Mutating a nanobody against a Poribacteria sorting domain protein

The surface this nanobody covers is a patch of beta strands and neighboring loops, where hydrophobic side chains lie among polar ones. It belongs to a secretion system C-terminal sorting domain-containing protein from a Poribacteria bacterium, and the sequence used may be just one domain of that protein.

Target: MSSETVYNYPNPFRSSQGTTFRYVANEEVEEITVQIFNLNGEPIGILRRNGDGDIKWPNPDLNFGLYVYQMEVQLGTGQTRTFQRLLQVE

Starting nanobody: QVQLQESGGGLVQAGGSLRLSCAASGSLSGLLADGWYRQAPGKEREFVAAIARSGKTYYADSVKGRFTISRDNAKNTVYLQMNSLKPEDTAVYYCAVYIMPRRLKSYWGQGTQVTVSS

Structure prediction before any mutation:
């Protein structure tokens, strides 16, 4: 069991397998946004979900390597939290 | 600005070991990760290993079990321990630092040659 607030699984993952983004919290979530960047800082995808829950990214069609994702979580309180993590495609 | 100094490359026989070092100077505010990449002549640069600020490590399949990445936060230095070296590991190895205050920025070293003879 992961103790992290934000993660994706599997990680690493194959593109054909896809991956799932998760936010773990004891609070009301309005919206989750995941933006993915390559290591040159170029955005390569964006995923959104209303409410809490998993965000699935089936078959993103990415080359092998390391990427960064930024998760933005809008809470029911009106606050926004932002997280940055590594993503490995194998 | 971040400046990177690489060391530890050289010539080694197959089955041998080398330890690469990458010392960083400058501001590391916003550090996401340190990484190692390699490029053989006539080939594309490829990912080798990375270590996130949290300490989580990532490896290319071709080096798993043989290479270990680590970070000494007191020295702002990242290491790549390379064991059981093969001729296929021959390449110029580059260290990189990824920093994201508002947008991702990457800083790269000049590279250090690793040559593995059979």
């Amino acid at each position: 069991m992961s103790s992290e607030t934000v993660y994706n699984y599997p990680n690493p993952f194959r593109s054909s397998q896809g991956t799932t983004f998760r936010y773990v919290a004891n609070e009301e979530v309005e919206e989750i946004t995941v933006q993915i960047f390559n290591l040159n800082g170029e955005p390569i995808g964006i995923l959104r979900r209303n409410g809490d829950g998993d965000i699935k990214w089936p078959n993103p069609d990415l080359n092998f390597g390391l990427y960064v994702y930024q998760m933005e979580v809008q809470l029911g309180t009106g606050q926004t939290r932002t997280f940055q993590r590594l993503l490995q495609v194998e | 600005q971040v400046q990177l100094q690489e060391s530890g490359g050289g010539l080694v026989q197959a089955g041998g070991s080398l330890r690469l070092s990458c010392a960083a100077s400058g501001s590391l505010s916003g550090l996401l990760a340190d990484g190692w990449y390699r490029q053989a002549p006539g080939k594309e640069r490829e990912f080798v290993a990375a270590i996130a600020r949290s300490g989580k490590t990532y490896y290319a399949d071709s080096v798993k079990g043989r290479f270990t990445i680590s970070r000494d936060n007191a020295k702002n230095t990242v290491y790549l321990q390379m064991n059981s070296l093969k001729p296929e590991d021959t390449a110029v190895y580059y260290c990189a630092v990824y920093i994201m205050p508002r947008r991702l920025k990457s800083y790269w070293g000049q590279g250090t040659q690793v040559t593995v003879s059979s």

Residues are numbered sequentially along each chain, without an antibody numbering scheme. At the start, the binder's CDR1 lay against the target's V68, Q84 and L86, CDR2 against L66, L86 and Q88, and CDR3 against F37, L39, G41, V68, Q70 and Q84. All structures and changes in binding described here were computed, not measured. Every mutation was made in the binder, and each variant was compared with its parent, the best design up to that point.

The first variant, L32S/L104Y, gave a large predicted loss. In the parent, L32 of CDR1 rested against the target's V68 and Q84, and L104 of CDR3 against L39, G41 and V68. The variant could not be placed reliably on the target, so its contacts are unknown. Serine offers little hydrophobic surface and tyrosine needs more room than leucine, so either mutation could have been responsible.

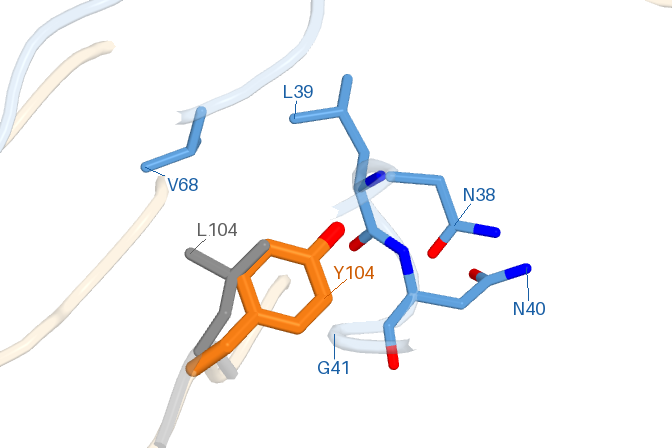
L104Y, with the variant laid onto the parent's pose, showing the old side chain in gray, the new one in orange and target residues N38, L39, N40, G41 and V68 in blue. Here and below, any dashes link polar atoms that lie close in one sampled model; the text counts only contacts that most of the models share.

K56G/Y59N, both in CDR2, was computed to be strongly unfavorable. The binder's K56 had only grazed the target's N11, while Y59 made a backbone hydrogen bond to Q88. No trustworthy pose emerged. Asparagine can make the same backbone bond and glycine tends to loosen a chain, so the cost may have lain in the shape of CDR2, although the contacts do not settle this.

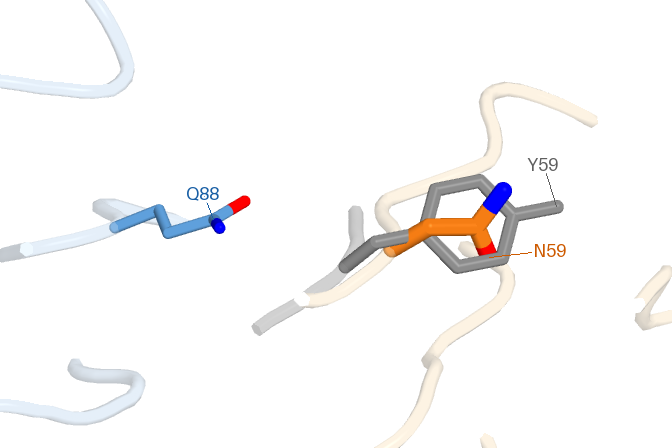
Y59N beside the target's Q88.

L32I left predicted affinity about the same. Isoleucine kept the contacts with the target's V68 and Q84 and added L86, while the binder's M100 lost touch with Q84. Leucine and isoleucine are equally large and similarly hydrophobic, which may explain the even trade. The starting design remained the parent.

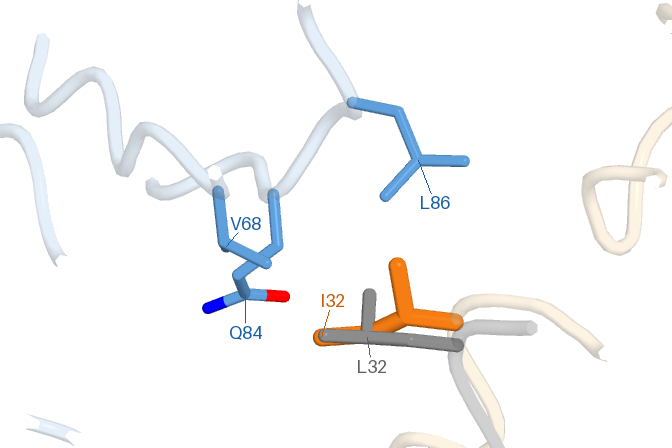
L32I among target residues V68, Q84 and L86.

With L32Y/Y58W, predicted affinity was much lower. L32 had lain against the target's V68 and Q84, and Y58 of CDR2 against L66, L86 and Q88. The variant had no dependable binding pose. Both mutations enlarged side chains that were already in contact, so crowding at one or both sites is a plausible cause.

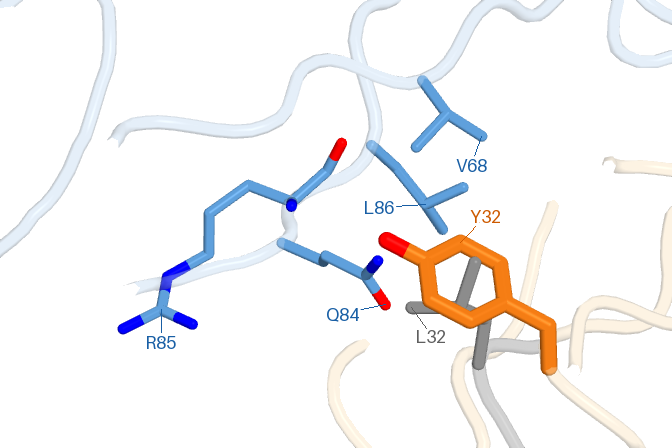
L32Y with the target's V68, Q84, R85 and L86.

Y98F/M100W, in CDR3, produced a large predicted gain. F98 touched the target's L39 as tyrosine had, but without a polar hydroxyl. W100 retained methionine's contacts with F37, Q70 and Q84 and also reached V68. A broad, rigid indole ring can cover aromatic and aliphatic neighbors together, which may suit this patch, though the two mutations were not separated. Both were carried forward in the new parent.

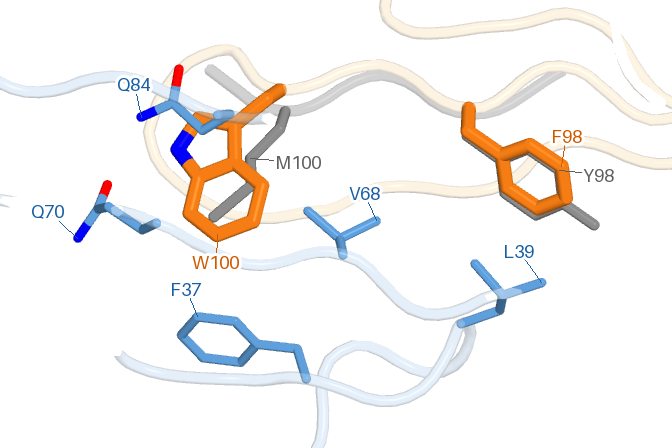
M100W and Y98F with target residues F37, L39, V68, Q70 and Q84.

W100Q was computed to be highly unfavorable. Of tryptophan's partners on the target, glutamine kept Q84 and gave up F37, V68 and Q70. Since this was a single mutation, the loss can be assigned to position 100. A smaller, polar side chain apparently could not replace the ring's cover of F37 and V68.

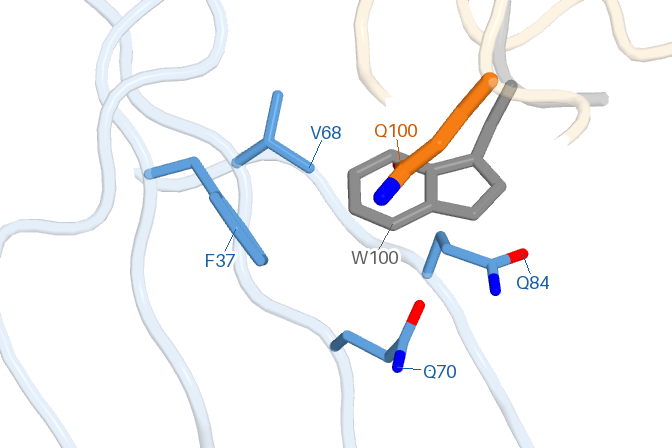
W100Q near the target's F37, V68, Q70 and Q84.

For A33V/Y59L, the result was a large predicted loss. V33 in CDR1 touched the target's L86 as alanine had, L59 kept the backbone hydrogen bond to Q88, and the binder's W100 even gained a hydrogen bond to Q70. These contacts do not explain the result, and they show that an added hydrogen bond need not mean a better design.

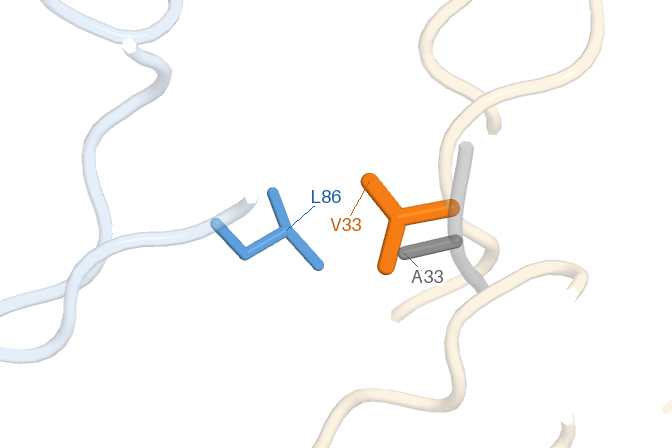
A33V next to the target's L86.

Predicted affinity fell steeply with L32K/A50P. The parent's L32 sat against the target's V68 and Q84, while A50 of CDR2 only brushed L66. The variant's position on the target was uncertain. Lysine would bring a charge near a hydrophobic valine, and proline removes a backbone hydrogen bond donor and can distort a strand. Either could account for the loss.

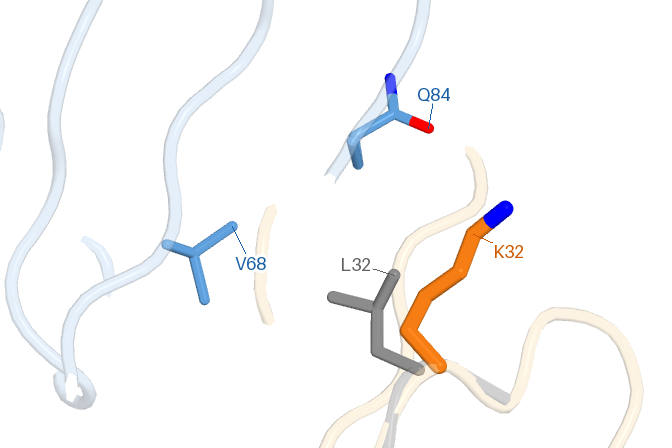
L32K by the target's V68 and Q84, with the variant laid onto the parent's pose.

K56E was computed to be roughly neutral. Lysine had made only a marginal contact with the target's N11, and glutamate made no consistent contact at all. Tolerance of a charge reversal suggests that this side chain was mostly exposed to solvent in this parent, which was kept unchanged.

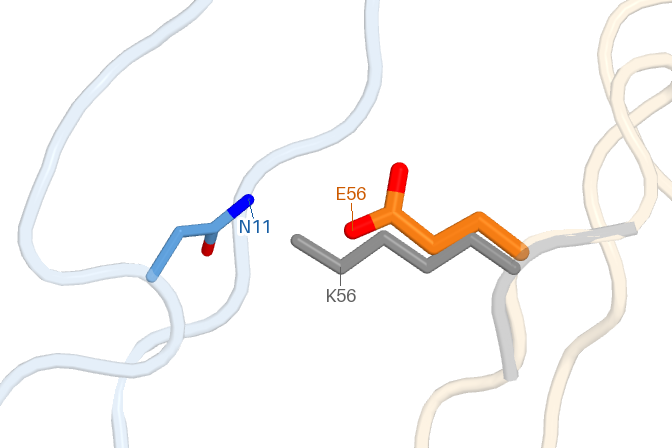
K56E and the target's N11.

W100H brought a large predicted loss. Tryptophan had spanned the target's F37, V68, Q70 and Q84, whereas the histidine variant yielded no reliable complex. Histidine is aromatic too, but smaller and more polar, so a ring alone did not seem to be enough here.

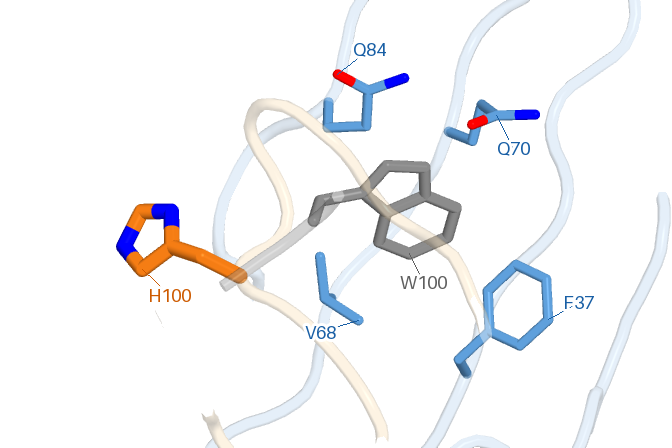
W100H with target residues F37, V68, Q70 and Q84.

With Y58F, predicted affinity was higher. Phenylalanine met the same target residues as tyrosine: L66, L86 and Q88. The only chemical difference was the missing hydroxyl, so the likely benefit was that a polar group no longer had to shed water beside the leucines. F58 became part of the parent.

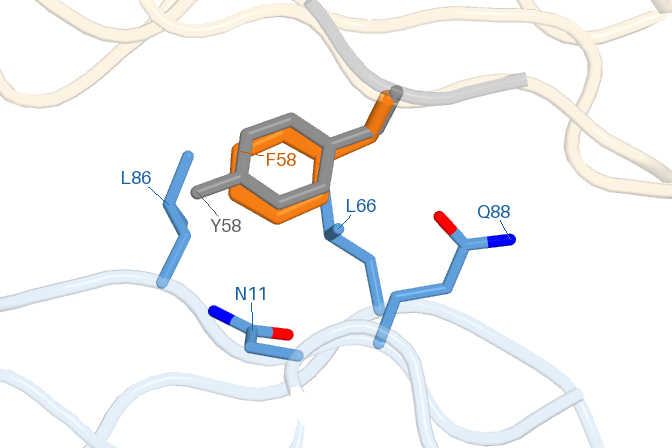
Y58F among the target's N11, L66, L86 and Q88.

F58I/L104T was computed to be very unfavorable. F58 had covered the target's L66, L86 and Q88, and L104 had touched L39, G41 and V68. No convincing pose was found for the variant. Both replacements are smaller and branch close to the backbone, and threonine is also polar, so either may have left hydrophobic surface poorly covered.

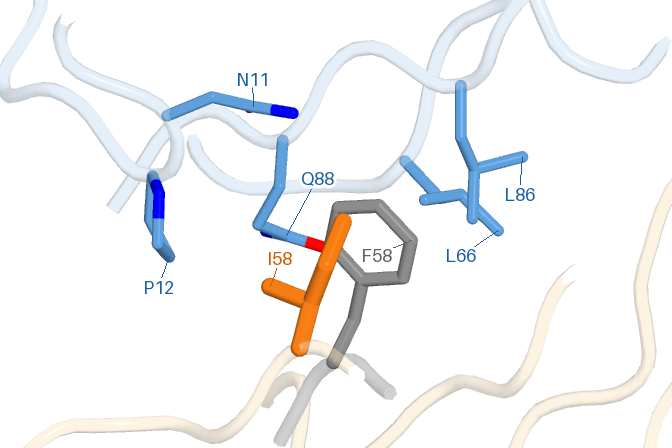
F58I with target residues N11, P12, L66, L86 and Q88.

W100E lowered predicted affinity sharply. Like glutamine, glutamate held on to the target's Q84 but lost F37, V68 and Q70, and it also put a charge beside a hydrophobic patch. The results for glutamine, histidine and glutamate all pointed to a need for a large, mostly nonpolar side chain at this position.

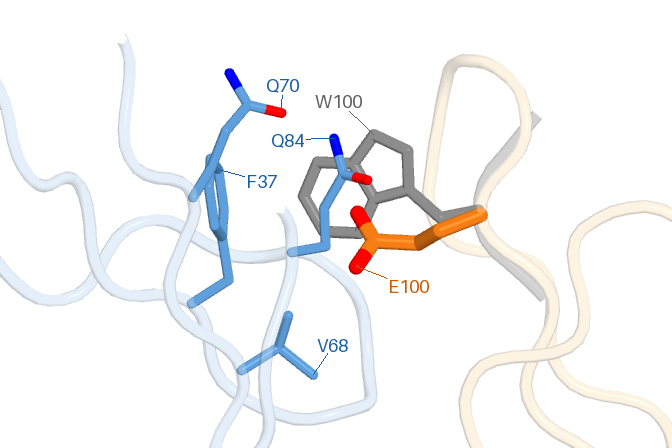
W100E near the target's F37, V68, Q70 and Q84.

L32I/A33G gave a predicted gain. In this parent L32 touched the target's V68, Q84 and L86. Isoleucine added R85, while G33 drew back to a faint contact with L86. Elsewhere, the binder's A50 came against L66 as F58 left it, and K56 settled against N11 and hydrogen bonded to its backbone. Removing alanine's methyl group may have let the binder reseat slightly. L32I alone had been neutral, but in an earlier parent, so the gain cannot be credited to glycine alone. Both mutations were carried forward.

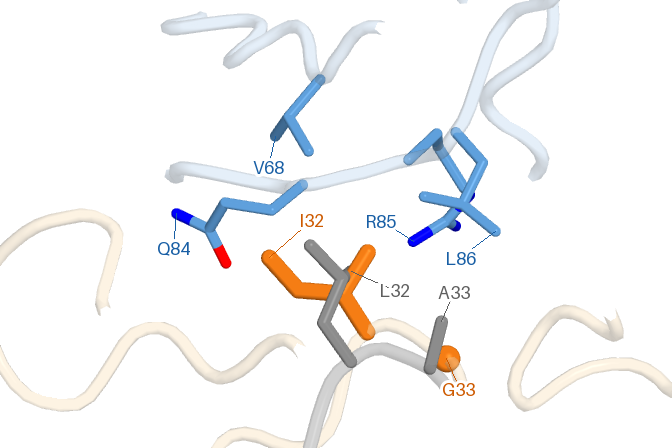
L32I and A33G with target residues V68, Q84, R85 and L86.

S106F, in CDR3, was computed to be strongly unfavorable. Serine had made a hydrogen bond to the backbone of the target's L39. Phenylalanine lay against L39 and N40 but could not make that bond, and the binder's L104 lost its contact with L39, although F58 regained L66. The extra bulk apparently did not make up for the hydrogen bond and the disturbed packing.

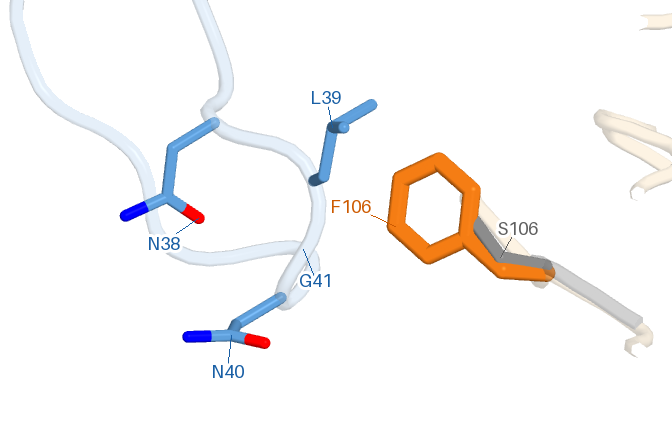
S106F beside the target's N38, L39, N40 and G41.

I32E led to a large predicted loss. Isoleucine had nestled against the target's V68, Q84, R85 and L86, and with glutamate the binder could not be positioned with any certainty. The nearby R85 might seem to invite an acidic residue, but placing a charge against V68 and L86 probably cost more than any attraction could return.

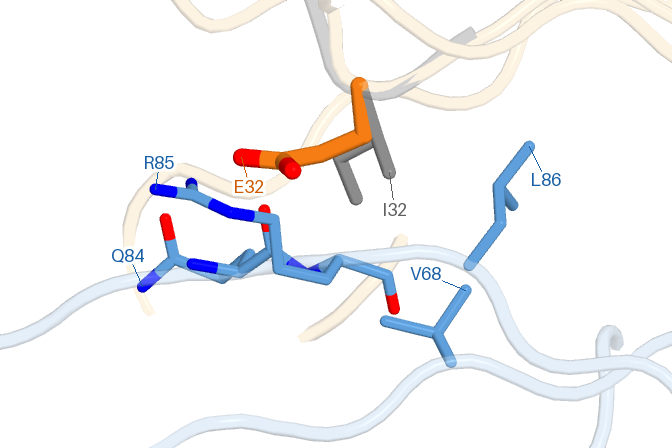
I32E among the target's V68, Q84, R85 and L86, with the variant laid onto the parent's pose.

For L104G/S106I, predicted affinity was far lower. Glycine gave up leucine's contacts with the target's L39, G41 and V68 and merely skimmed N40. I106 touched L39 but lacked serine's hydrogen bond to its backbone. The binder's F58 gained L66 and L87, and W100 gained G41, while I32 lost R85, Y37 lost L39 and F47 lost Q88. Stripping both packing and a hydrogen bond from around the target's L39 probably outweighed the new contacts.

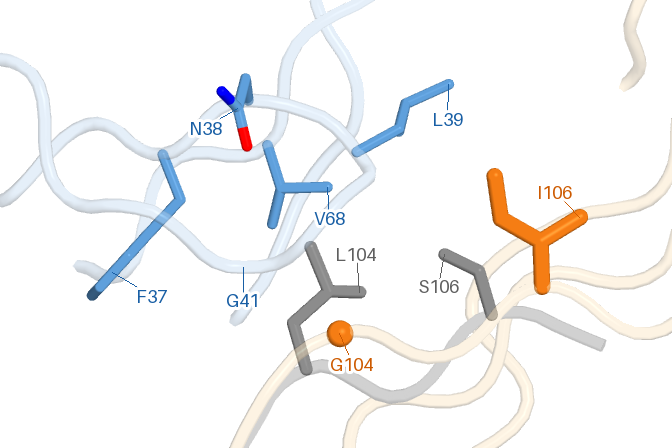
L104G and S106I with target residues F37, N38, L39, G41 and V68.

The best design overall therefore carried L32I/A33G/Y58F/Y98F/M100W. Its predicted affinity was much higher than that of the starting nanobody, and its interface was modelled with confidence.

Final nanobody: QVQLQESGGGLVQAGGSLRLSCAASGSLSGLIGDGWYRQAPGKEREFVAAIARSGKTFYADSVKGRFTISRDNAKNTVYLQMNSLKPEDTAVYYCAVFIWPRRLKSYWGQGTQVTVSS

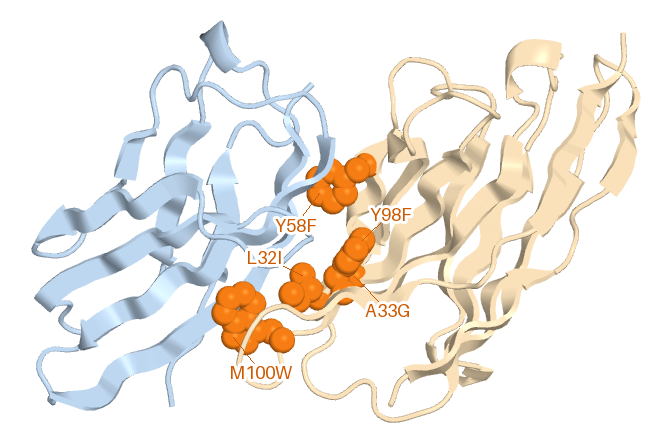
The whole final complex, with the target in pale blue, the binder in pale orange and the side chains that differ from the start as orange spheres.

On this target, the predictions favor well-fitted hydrophobic side chains at a few binder positions. Position 100 did best with tryptophan, spread over the target's F37, V68, Q70 and Q84. Position 32 suited isoleucine or leucine against V68 and L86, and position 58 preferred phenylalanine to tyrosine beside L86 and Q88. The binder's Y37, F98 and L104 gathered around the target's L39, while F47 and A50 covered L66. Glycine at 33, phenylalanine at 98 and leucine at 104 belonged to the favored design, but none was tested in isolation.

The predictions also favor keeping a small hydrogen-bonding residue, serine, at binder position 106 to meet the backbone of the target's L39. Other polar contacts in the final model ran from the binder's Y59 backbone to Q88, from K56 to the N11 backbone, and from K64 to E90 as a salt bridge, with the binder's like-charged D61 also near E90. The changes to avoid, by these predictions, are smaller polar or charged residues at 100, a negative charge at 32 and bulky hydrophobic residues at 106. Replacing Y59 or L104 also calls for caution, since every paired mutation that did so gave a large predicted loss.